# Refining a nanobody against a Lactobacillaceae acyltransferase

The target acyltransferase, possibly a single domain, is: MINLGTNGPPTKHDINSVLKTVGSKRQIFWINTRVPRHWQNTTNRLISQTAKKHANVHVVNWYRASKGHAGWFASDRVHVDLTGAIHYTHTLAAEIAKDLN

The starting nanobody is: QVQLQESGGGLVQPGGSLRLSCSASGSDSKFPLMGWYRQALGKQRELVANITIYGIELYIDSVKGRFTISRDNAKNMVYLQMNSLKPEDTAVYFCNAIELLGPLDLAFVLYWGQGTQVTVSS

The predicted pose of the binder on its target:
């Protein structure tokens, strides 16, 4: 049980700090979230907005990939189970391959 | 300052075997995902296999049963055992790793090695 993208929406200060530290030439991959929390949509919107504004930020769209797949999640409906972890890894790998051209 | 270094490529006959190794240095970071991609001449770089820090393995269909990915987390090493090699496996093989970016949940940077040539020819 691994995936903990559960701290709520990032602050704009934290986003800007990471962008400055990484610079514009390295590629950042940011996985959006499917969690039963009130802040899910706010977090996913911030991730999408950041990627739209910064060409080196790429969304790994786990929210879309996991739609309709309750069986990929552990009983807490937050963490992935083994099947979910395989699909999570596939979703990430597909985005990496796409962003290589 | 993460640096990835591949080794183990070479020339081999069809049906032969090679073992690729990749070391990650320059950071104490743990890599949630490491993997191997390949690029044949005139083609785009494609996934071959990935492995998570917890040992979950993913393979493309064309290599299942022939290739095995493994990793040594203490040494930040990833390996690719390639058996029953075919001419279509000819490519430059690249190691990659993903490193977490501190204050953001599930944001990563991506690192690549320089590549190692695998050539399968009679």
């Amino acid at each position: 049980m691994i995936n903990l993208g559960t701290n709520g929406p990032p602050t704009k200060h934290d986003i800007n700090s990471v962008l400055k530290t990484v610079g514009s030439k390295r590629q950042i991959f940011w996985i959006n979230t499917r969690v039963p929390r009130h802040w899910q949509n706010t977090t996913n919107r911030l991730i999408s907005q950041t990627a739209k504004k910064h060409a080196n930020v790429h969304v790994v769209n786990w929210y879309r990939a996991s739609k309709g797949h309750a069986g990929w999640f552990a009983s807490d409906r937050v963490h992935v189970d083994l099947t979910g972890a395989i699909h999570y890894t596939h979703t990430l790998a597909a985005e990496i391959a796409k962003d290589l051209n | 300052q993460v640096q990835l270094q591949e080794s183990g490529g070479g020339l081999v006959q069809p049906g032969g075997s090679l073992r690729l190794s990749c070391s990650a240095s320059g950071s104490d970071s743990k890599f949630p995902l490491m993997g191997w991609y390949r690029q044949a001449l005139g083609k785009q770089r494609e996934l071959v296999a990935n492995i998570t820090i917890y040992g979950i393995e993913l393979y493309i269909d064309s290599v299942k049963g022939r290739f095995t990915i493994s990793r040594d987390n203490a040494k930040n090493m990833v390996y690719l055992q390639m058996n029953s090699l075919k001419p279509e496996d000819t490519a430059v093989y690249f190691c990659n790793a993903i490193e977490l970016l501190g204050p953001l949940d599930l944001a990563f940077v991506l690192y690549w090695g320089q590549g190692t040539q695998v050539t399968v020819s009679s």

The site spans the target's strand from Gln27 to Ile31, helical faces around Val18 and Thr89, and nearby loops. The binder's CDR3 runs along the strand, while CDR2 and the framework meet the Thr89 helix. Numbering is sequential along each chain, not by an antibody scheme. All structures and binding outcomes here are computed, not measured.

## Candidate 1

Alanine goes in place of the binder's Leu110, which touches target Phe29 and Ile96. With this replacement, the binder is predicted to grip better. Ala110 keeps only Phe29, but binder Tyr37 gains target Ala93 and Ala97, so the smaller side chain may let the framework settle closer. Ala110 stays.

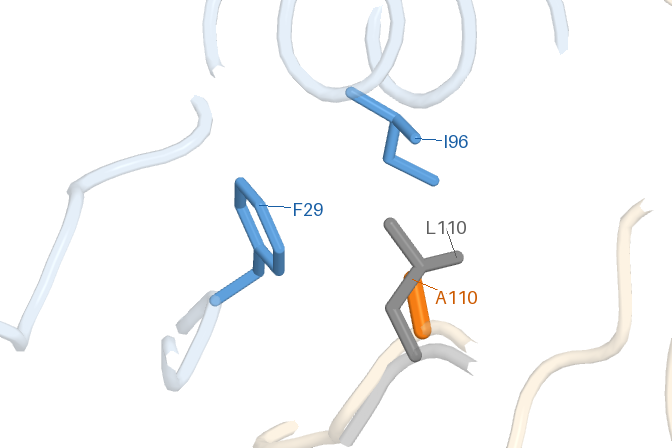
Alanine in place of Leu110 near target Phe29 and Ile96, with old side chains gray, new ones orange and target residues blue. These views use one predicted model apiece and draw its polar contacts as dashes; the text goes by what most predictions agree on, which may be fewer bonds.

## Candidate 2

Valine goes in place of Leu58, which rests on target Ile86, Thr89 and His90. Leucine replaces Gly102, which grazes target Val18, and valine replaces Leu104, which touches target Asp14, Ile15, Val18 and Trp30. Compared with the best design so far, this is a stronger predicted binder. Val104 adds target Pro10, while the other two keep their partners. Better nonpolar packing is plausible, but the credit cannot be divided. All three stay.

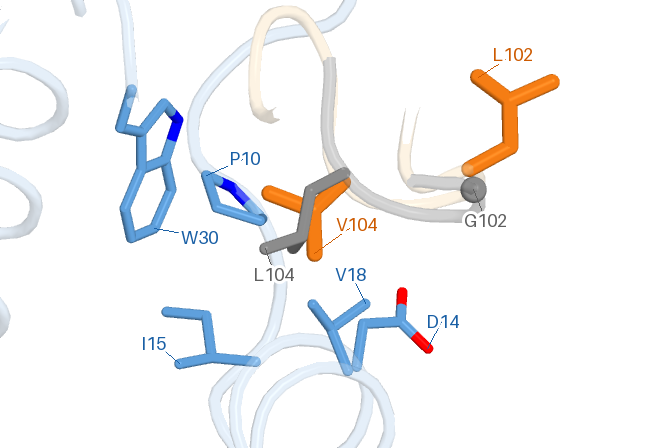
Val104 and Leu102 with target Pro10, Val18 and Trp30.

## Candidate 3

Leucine goes in place of Ile98, which skims target Leu92 and Ile96. Proline replaces Leu106, which touches target Leu4, Gly5 and Ile31, and valine replaces Ala107, on target Trp30. The call: predicted binding is sharply down. The new residues keep these partners, but binder Leu101 loses target Ile28 and Phe108 stops packing on target Phe29, suggesting a displaced loop. None is kept.

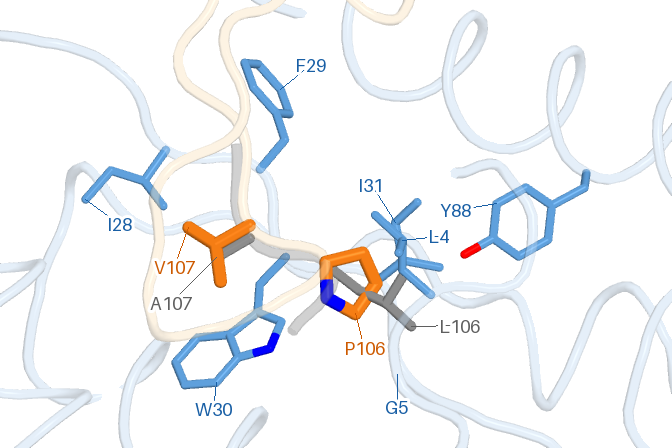
Pro106 and Val107 with target Trp30 and Ile31.

## Candidate 4

Proline alone goes in place of Leu106, whose backbone hydrogen-bonds to target Ile31. The verdict is essentially unchanged predicted binding. Proline preserves that bond and the packing, although binder Asp105 loses hydrogen bonds to target Asn7 and Trp30. Proline alone therefore cannot explain the previous drop. Leu106 remains for now.

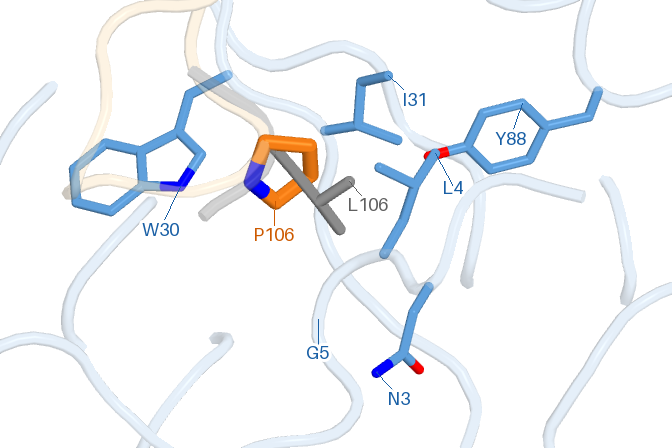
Pro106 with target Leu4, Gly5 and Ile31.

## Candidate 5

Histidine goes in place of Asp105, which hydrogen-bonds to target Asn7 and Trp30, alongside proline for Leu106 (on target Ile31) and valine for Ala107 (on target Trp30). With these, the modelled grip is far worse. His105 touches only target Pro10, and Pro106 retains just its backbone bond. Val107, shared with candidate 3, is a suspect, at least beside proline. None is kept.

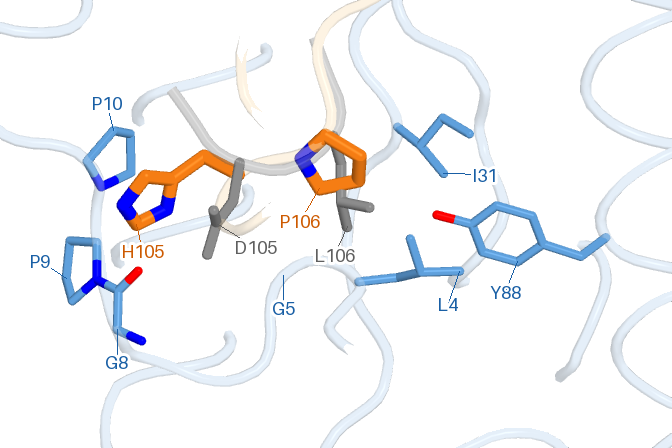
Pro106 and His105 with target Pro10 and Ile31.

## Candidate 6

Serine goes in place of Asn50, on target Thr89; leucine replaces Ile56, on target Leu82; and glycine replaces Leu101, on target Val18, Val22 and Ile28. This is a weaker predicted binder. Leu56 shifts to target Ala85 and Ile86, while Ser50 and Gly101 make only glancing contact. Uncovering the hydrophobic patch under Leu101 is a likely cost. All are dropped.

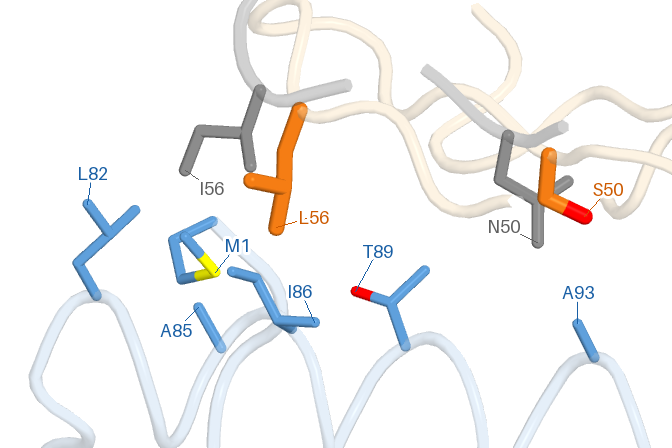
Leu56 and Ser50 with target Ala85, Ile86 and Ala93.

## Candidate 7

Asparagine goes in place of Leu33, on target Thr89 and Leu92; histidine replaces Val104, on the target patch around Trp30; and proline replaces Leu106, on target Ile31. The call: predicted binding is up. Asn33 makes little contact, but His104 trades packing for a backbone hydrogen bond with target Gly5, and binder Tyr37 bonds to target Ala93's backbone. These bonds may outweigh the lost packing and Asp105's lost bond to target Asn7. All three stay.

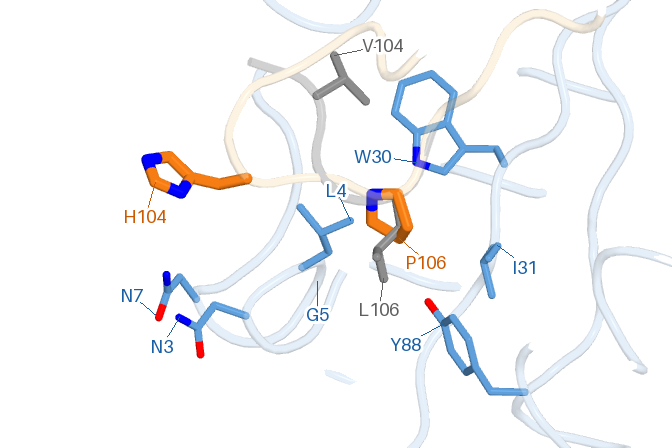
Pro106 and His104 with target Gly5 and Ile31.

## Candidate 8

Aspartate goes in place of Leu101, on the target's Val18 patch; glutamine replaces Asp105, now on target Pro10 and near the like-charged Asp14; and phenylalanine replaces Tyr111, on target Arg26. The verdict is greatly reduced predicted binding. Gln105 adds target Trp30 and Phe111 keeps Arg26, but Asp101 loses target Ile28 and sets a charge against two valines, probably the main penalty. None is kept.

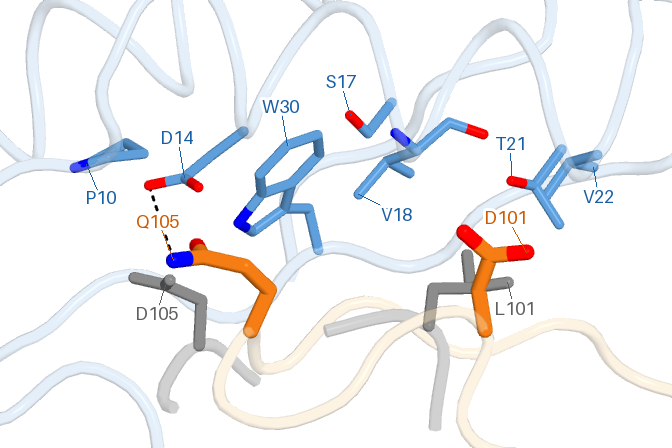
Gln105 and Asp101 with target Asp14, Val18 and Val22.

## Candidate 9

Isoleucine goes in place of Val58, on target Ile86, Thr89 and His90. With it, the modelled grip is about the same. Ile58 meets the same partners, so the extra carbon apparently adds little. Val58 remains.

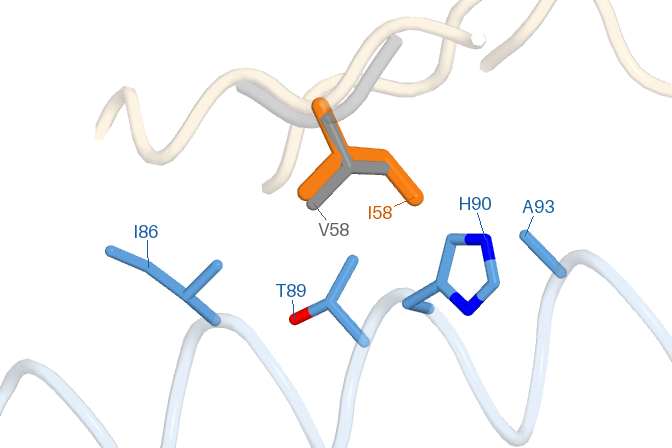
Ile58 with target Ile86, Thr89 and His90.

## Candidate 10

Isoleucine goes in place of both Thr52, on target Thr89, and Leu101, on the target's Val18 patch. Alanine replaces Pro106, on target Leu4, Gly5 and Ile31. This is a weaker predicted binder. Ile52 moves to target Ile2, Ile101 misses target Ile28, and Ala106 loses Gly5. Leucine and isoleucine are the same size, so shape may matter at 101. All are dropped.

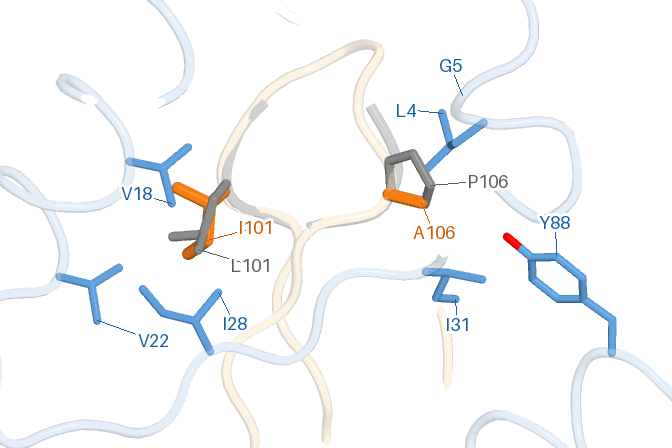
Ala106 and Ile101 with target Leu4, Val18 and Ile28.

## Candidate 11

Isoleucine goes in place of both Glu57, which has no steady partner, and Val58, on the target's Thr89 helix. Arginine replaces His104, bonded to target Gly5. The call: predicted binding is flat. Ile57 finds no partner and Ile58 loses target Ile86. Arg104 keeps the Gly5 bond, plausibly because it uses the backbone. None is kept.

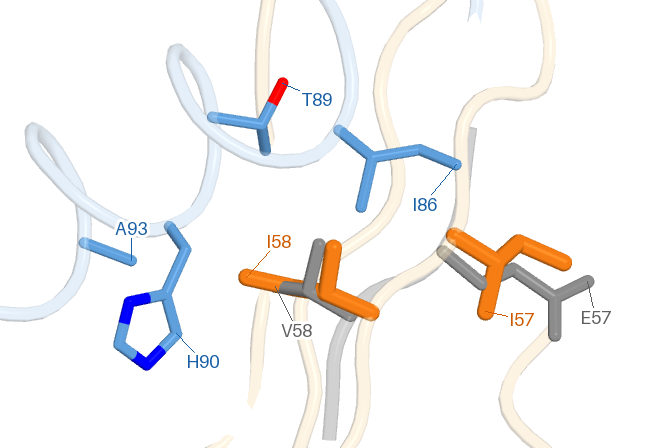
Ile58 and Ile57 with target Thr89 and His90.

## Candidate 12

Phenylalanine goes in place of both Ile56, on target Ile86, and Val58, on the same helix. Valine replaces Leu101, on the target's Val18 patch. The verdict is greatly reduced predicted binding. Phe56 shifts to target Leu82, Phe58 loses target Thr89, Val101 trades target Ile28 for Thr21, and the bond to target Gly5 disappears. Bulky rings, a shorter anchor or both may unseat the binder. All are dropped.

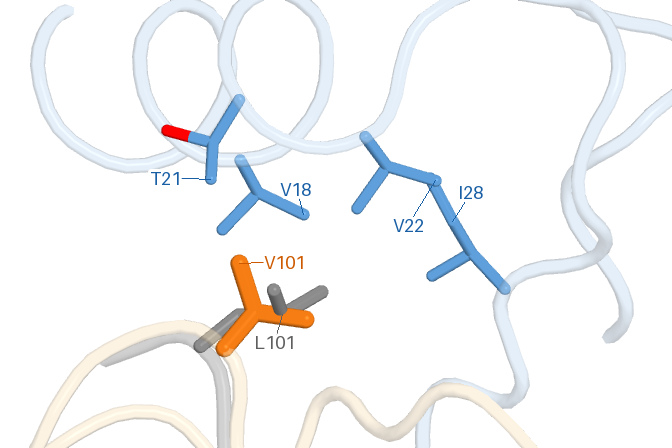
Val101 with target Val18, Thr21, Val22 and Ile28.

## Candidate 13

Leucine goes in place of Ala107, on target Trp30. With it, the modelled grip is about the same. Leu107 adds target Ile28, but binder Leu102 loses Trp30, perhaps cancelling the gain. Size alone thus seems a poor reason to suspect Val107; branching near the backbone might matter more. Ala107 remains.

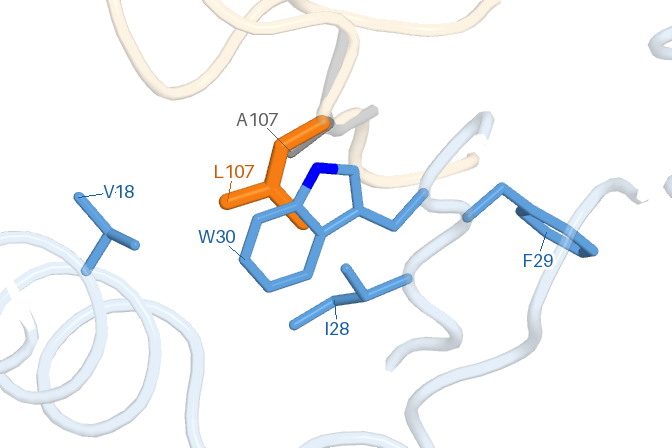
Leu107 with target Ile28 and Trp30.

## Candidate 14

Tyrosine goes in place of Asp105, on target Pro10; histidine replaces Phe108, on target Met1, Ile31 and Leu92; and phenylalanine replaces Tyr111, on target Arg26. This is a much weaker predicted binder. Tyr105 hydrogen-bonds to target Pro9's backbone and Phe111 keeps Arg26, but the more polar His108 retains only a backbone bond with target Phe29. Its lost packing probably hurts, as may losing the bond to target Gly5. None is kept.

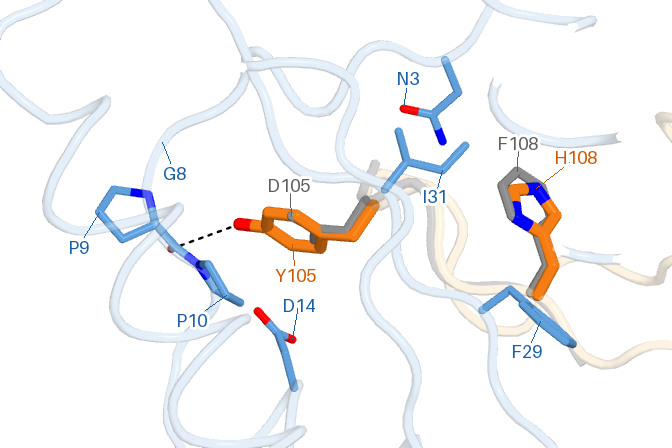
Tyr105 and His108 with target Pro9, Phe29 and Ile31.

## Candidate 15

Histidine alone goes in place of Asp105, which touches target Pro10 near Asp14. The call: predicted binding is flat. His105 keeps Pro10 and removes the like-charge pairing, suggesting that the repulsion costs little. Asp105 remains.

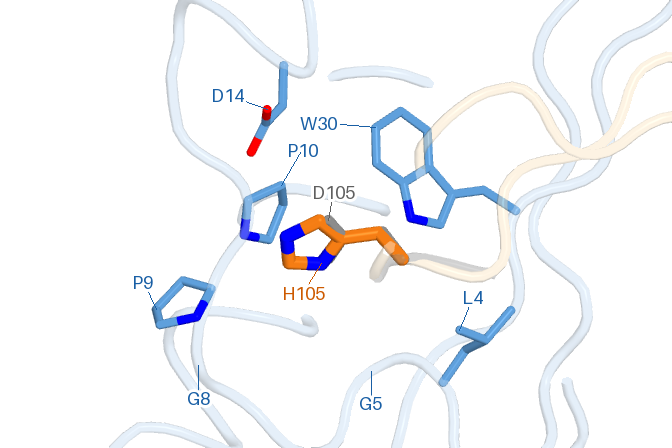
His105 with target Pro10 and Asp14.

## Candidate 16

Histidine goes in place of Leu101, on the target's Val18 patch; threonine replaces Leu102, now on target Asp14, Val18 and Trp30; and arginine replaces Pro103, which grazes target Leu4. The verdict is greatly reduced predicted binding. His101 holds only target Val22, Thr102 just brushes Val18, and Arg103 has no steady partner. Polar side chains seem to cover this greasy surface poorly. All are dropped.

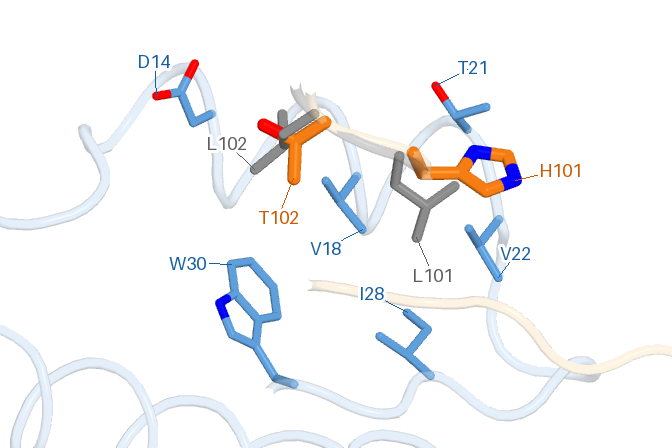
His101 and Thr102 with target Val18, Val22 and Trp30.

## Candidate 17

Asparagine goes in place of Leu102, on target Asp14, Val18 and Trp30. Tyrosine replaces both His104, bonded to target Gly5, and Ala110, which touches target Phe29 and bonds to Gln27's backbone. With these, the modelled grip is worse. Asn102 loses Trp30 and Tyr104 loses the Gly5 bond. Tyr110 reaches target Ile96, but binder Tyr37 loses its bond to target Ala93, hinting again that bulk at 110 holds the framework away. None is kept.

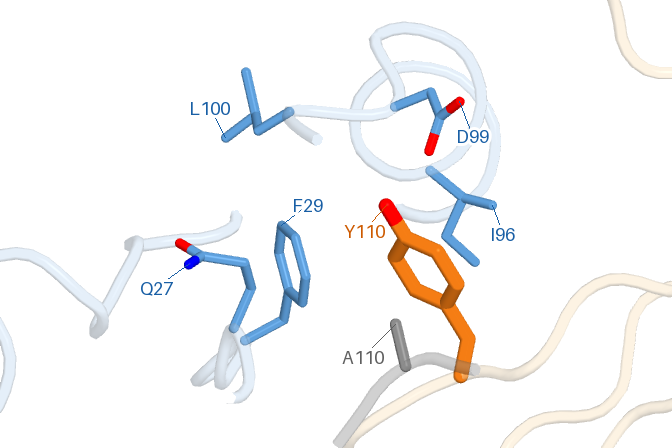
Tyr110 with target Gln27, Phe29 and Ile96.

## Candidate 18

Glutamine goes in place of Leu100, on target Leu4; glycine replaces Pro106, on target Leu4, Gly5 and Ile31; and methionine replaces Phe108, on target Met1, Ile31 and Leu92. This is a weaker predicted binder. Gln100 only grazes Leu4, Gly106 keeps just its backbone bond, and Met108 loses Met1. Thinner packing and a floppier loop are plausible causes. All are dropped.

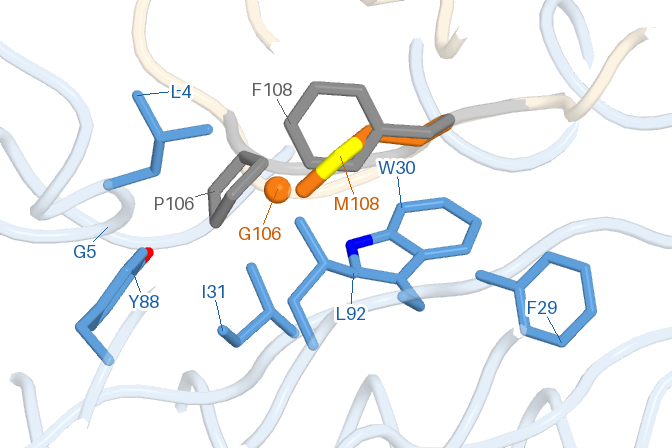
Met108 and Gly106 with target Phe29, Ile31 and Leu92.

## What this target wants

Candidate 7 is the best overall, carrying Asn33, Val58, Leu102, His104, Pro106 and Ala110. It is predicted to bind far better than the starting nanobody, with a confidently modelled interface.

Its sequence is: QVQLQESGGGLVQPGGSLRLSCSASGSDSKFPNMGWYRQALGKQRELVANITIYGIEVYIDSVKGRFTISRDNAKNMVYLQMNSLKPEDTAVYFCNAIELLLPHDPAFVAYWGQGTQVTVSS

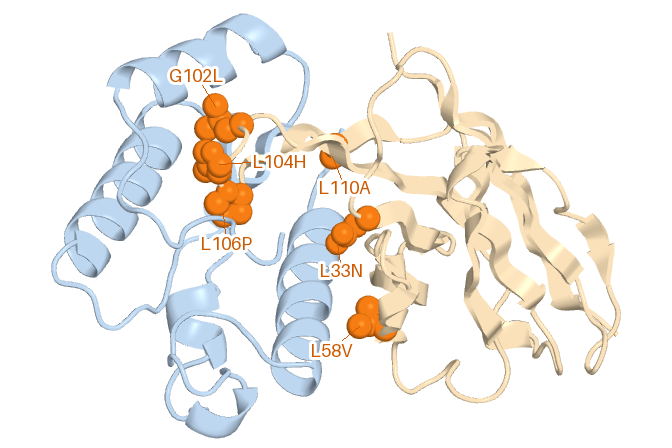
The final complex, with the target pale blue, the binder pale orange and changed side chains as orange spheres.

The predictions favor a CDR3 whose backbone at 104, 106, 108 and 110 hydrogen-bonds to target Gly5, Ile31, Phe29 and Gln27, respectively. Around it they favor hydrophobic side chains: Leu101 on target Val18, Val22 and Ile28, Leu102 on target Trp30, and Phe108 on target Met1, Ile31 and Leu92. A small residue at 110, the only gain shown by a single replacement, seems to help binder Tyr37 meet the target helix at Ala93.

The models tolerate valine or isoleucine at 58, aspartate or histidine at 105, leucine or proline at 106, and alanine or leucine at 107. They disfavor candidates with any tested replacement of Leu101, polar residues at 102 or 108, valine at 107, or aromatic rings at 56, 58 or 110. These warnings all come from combined replacements, so each is an inference.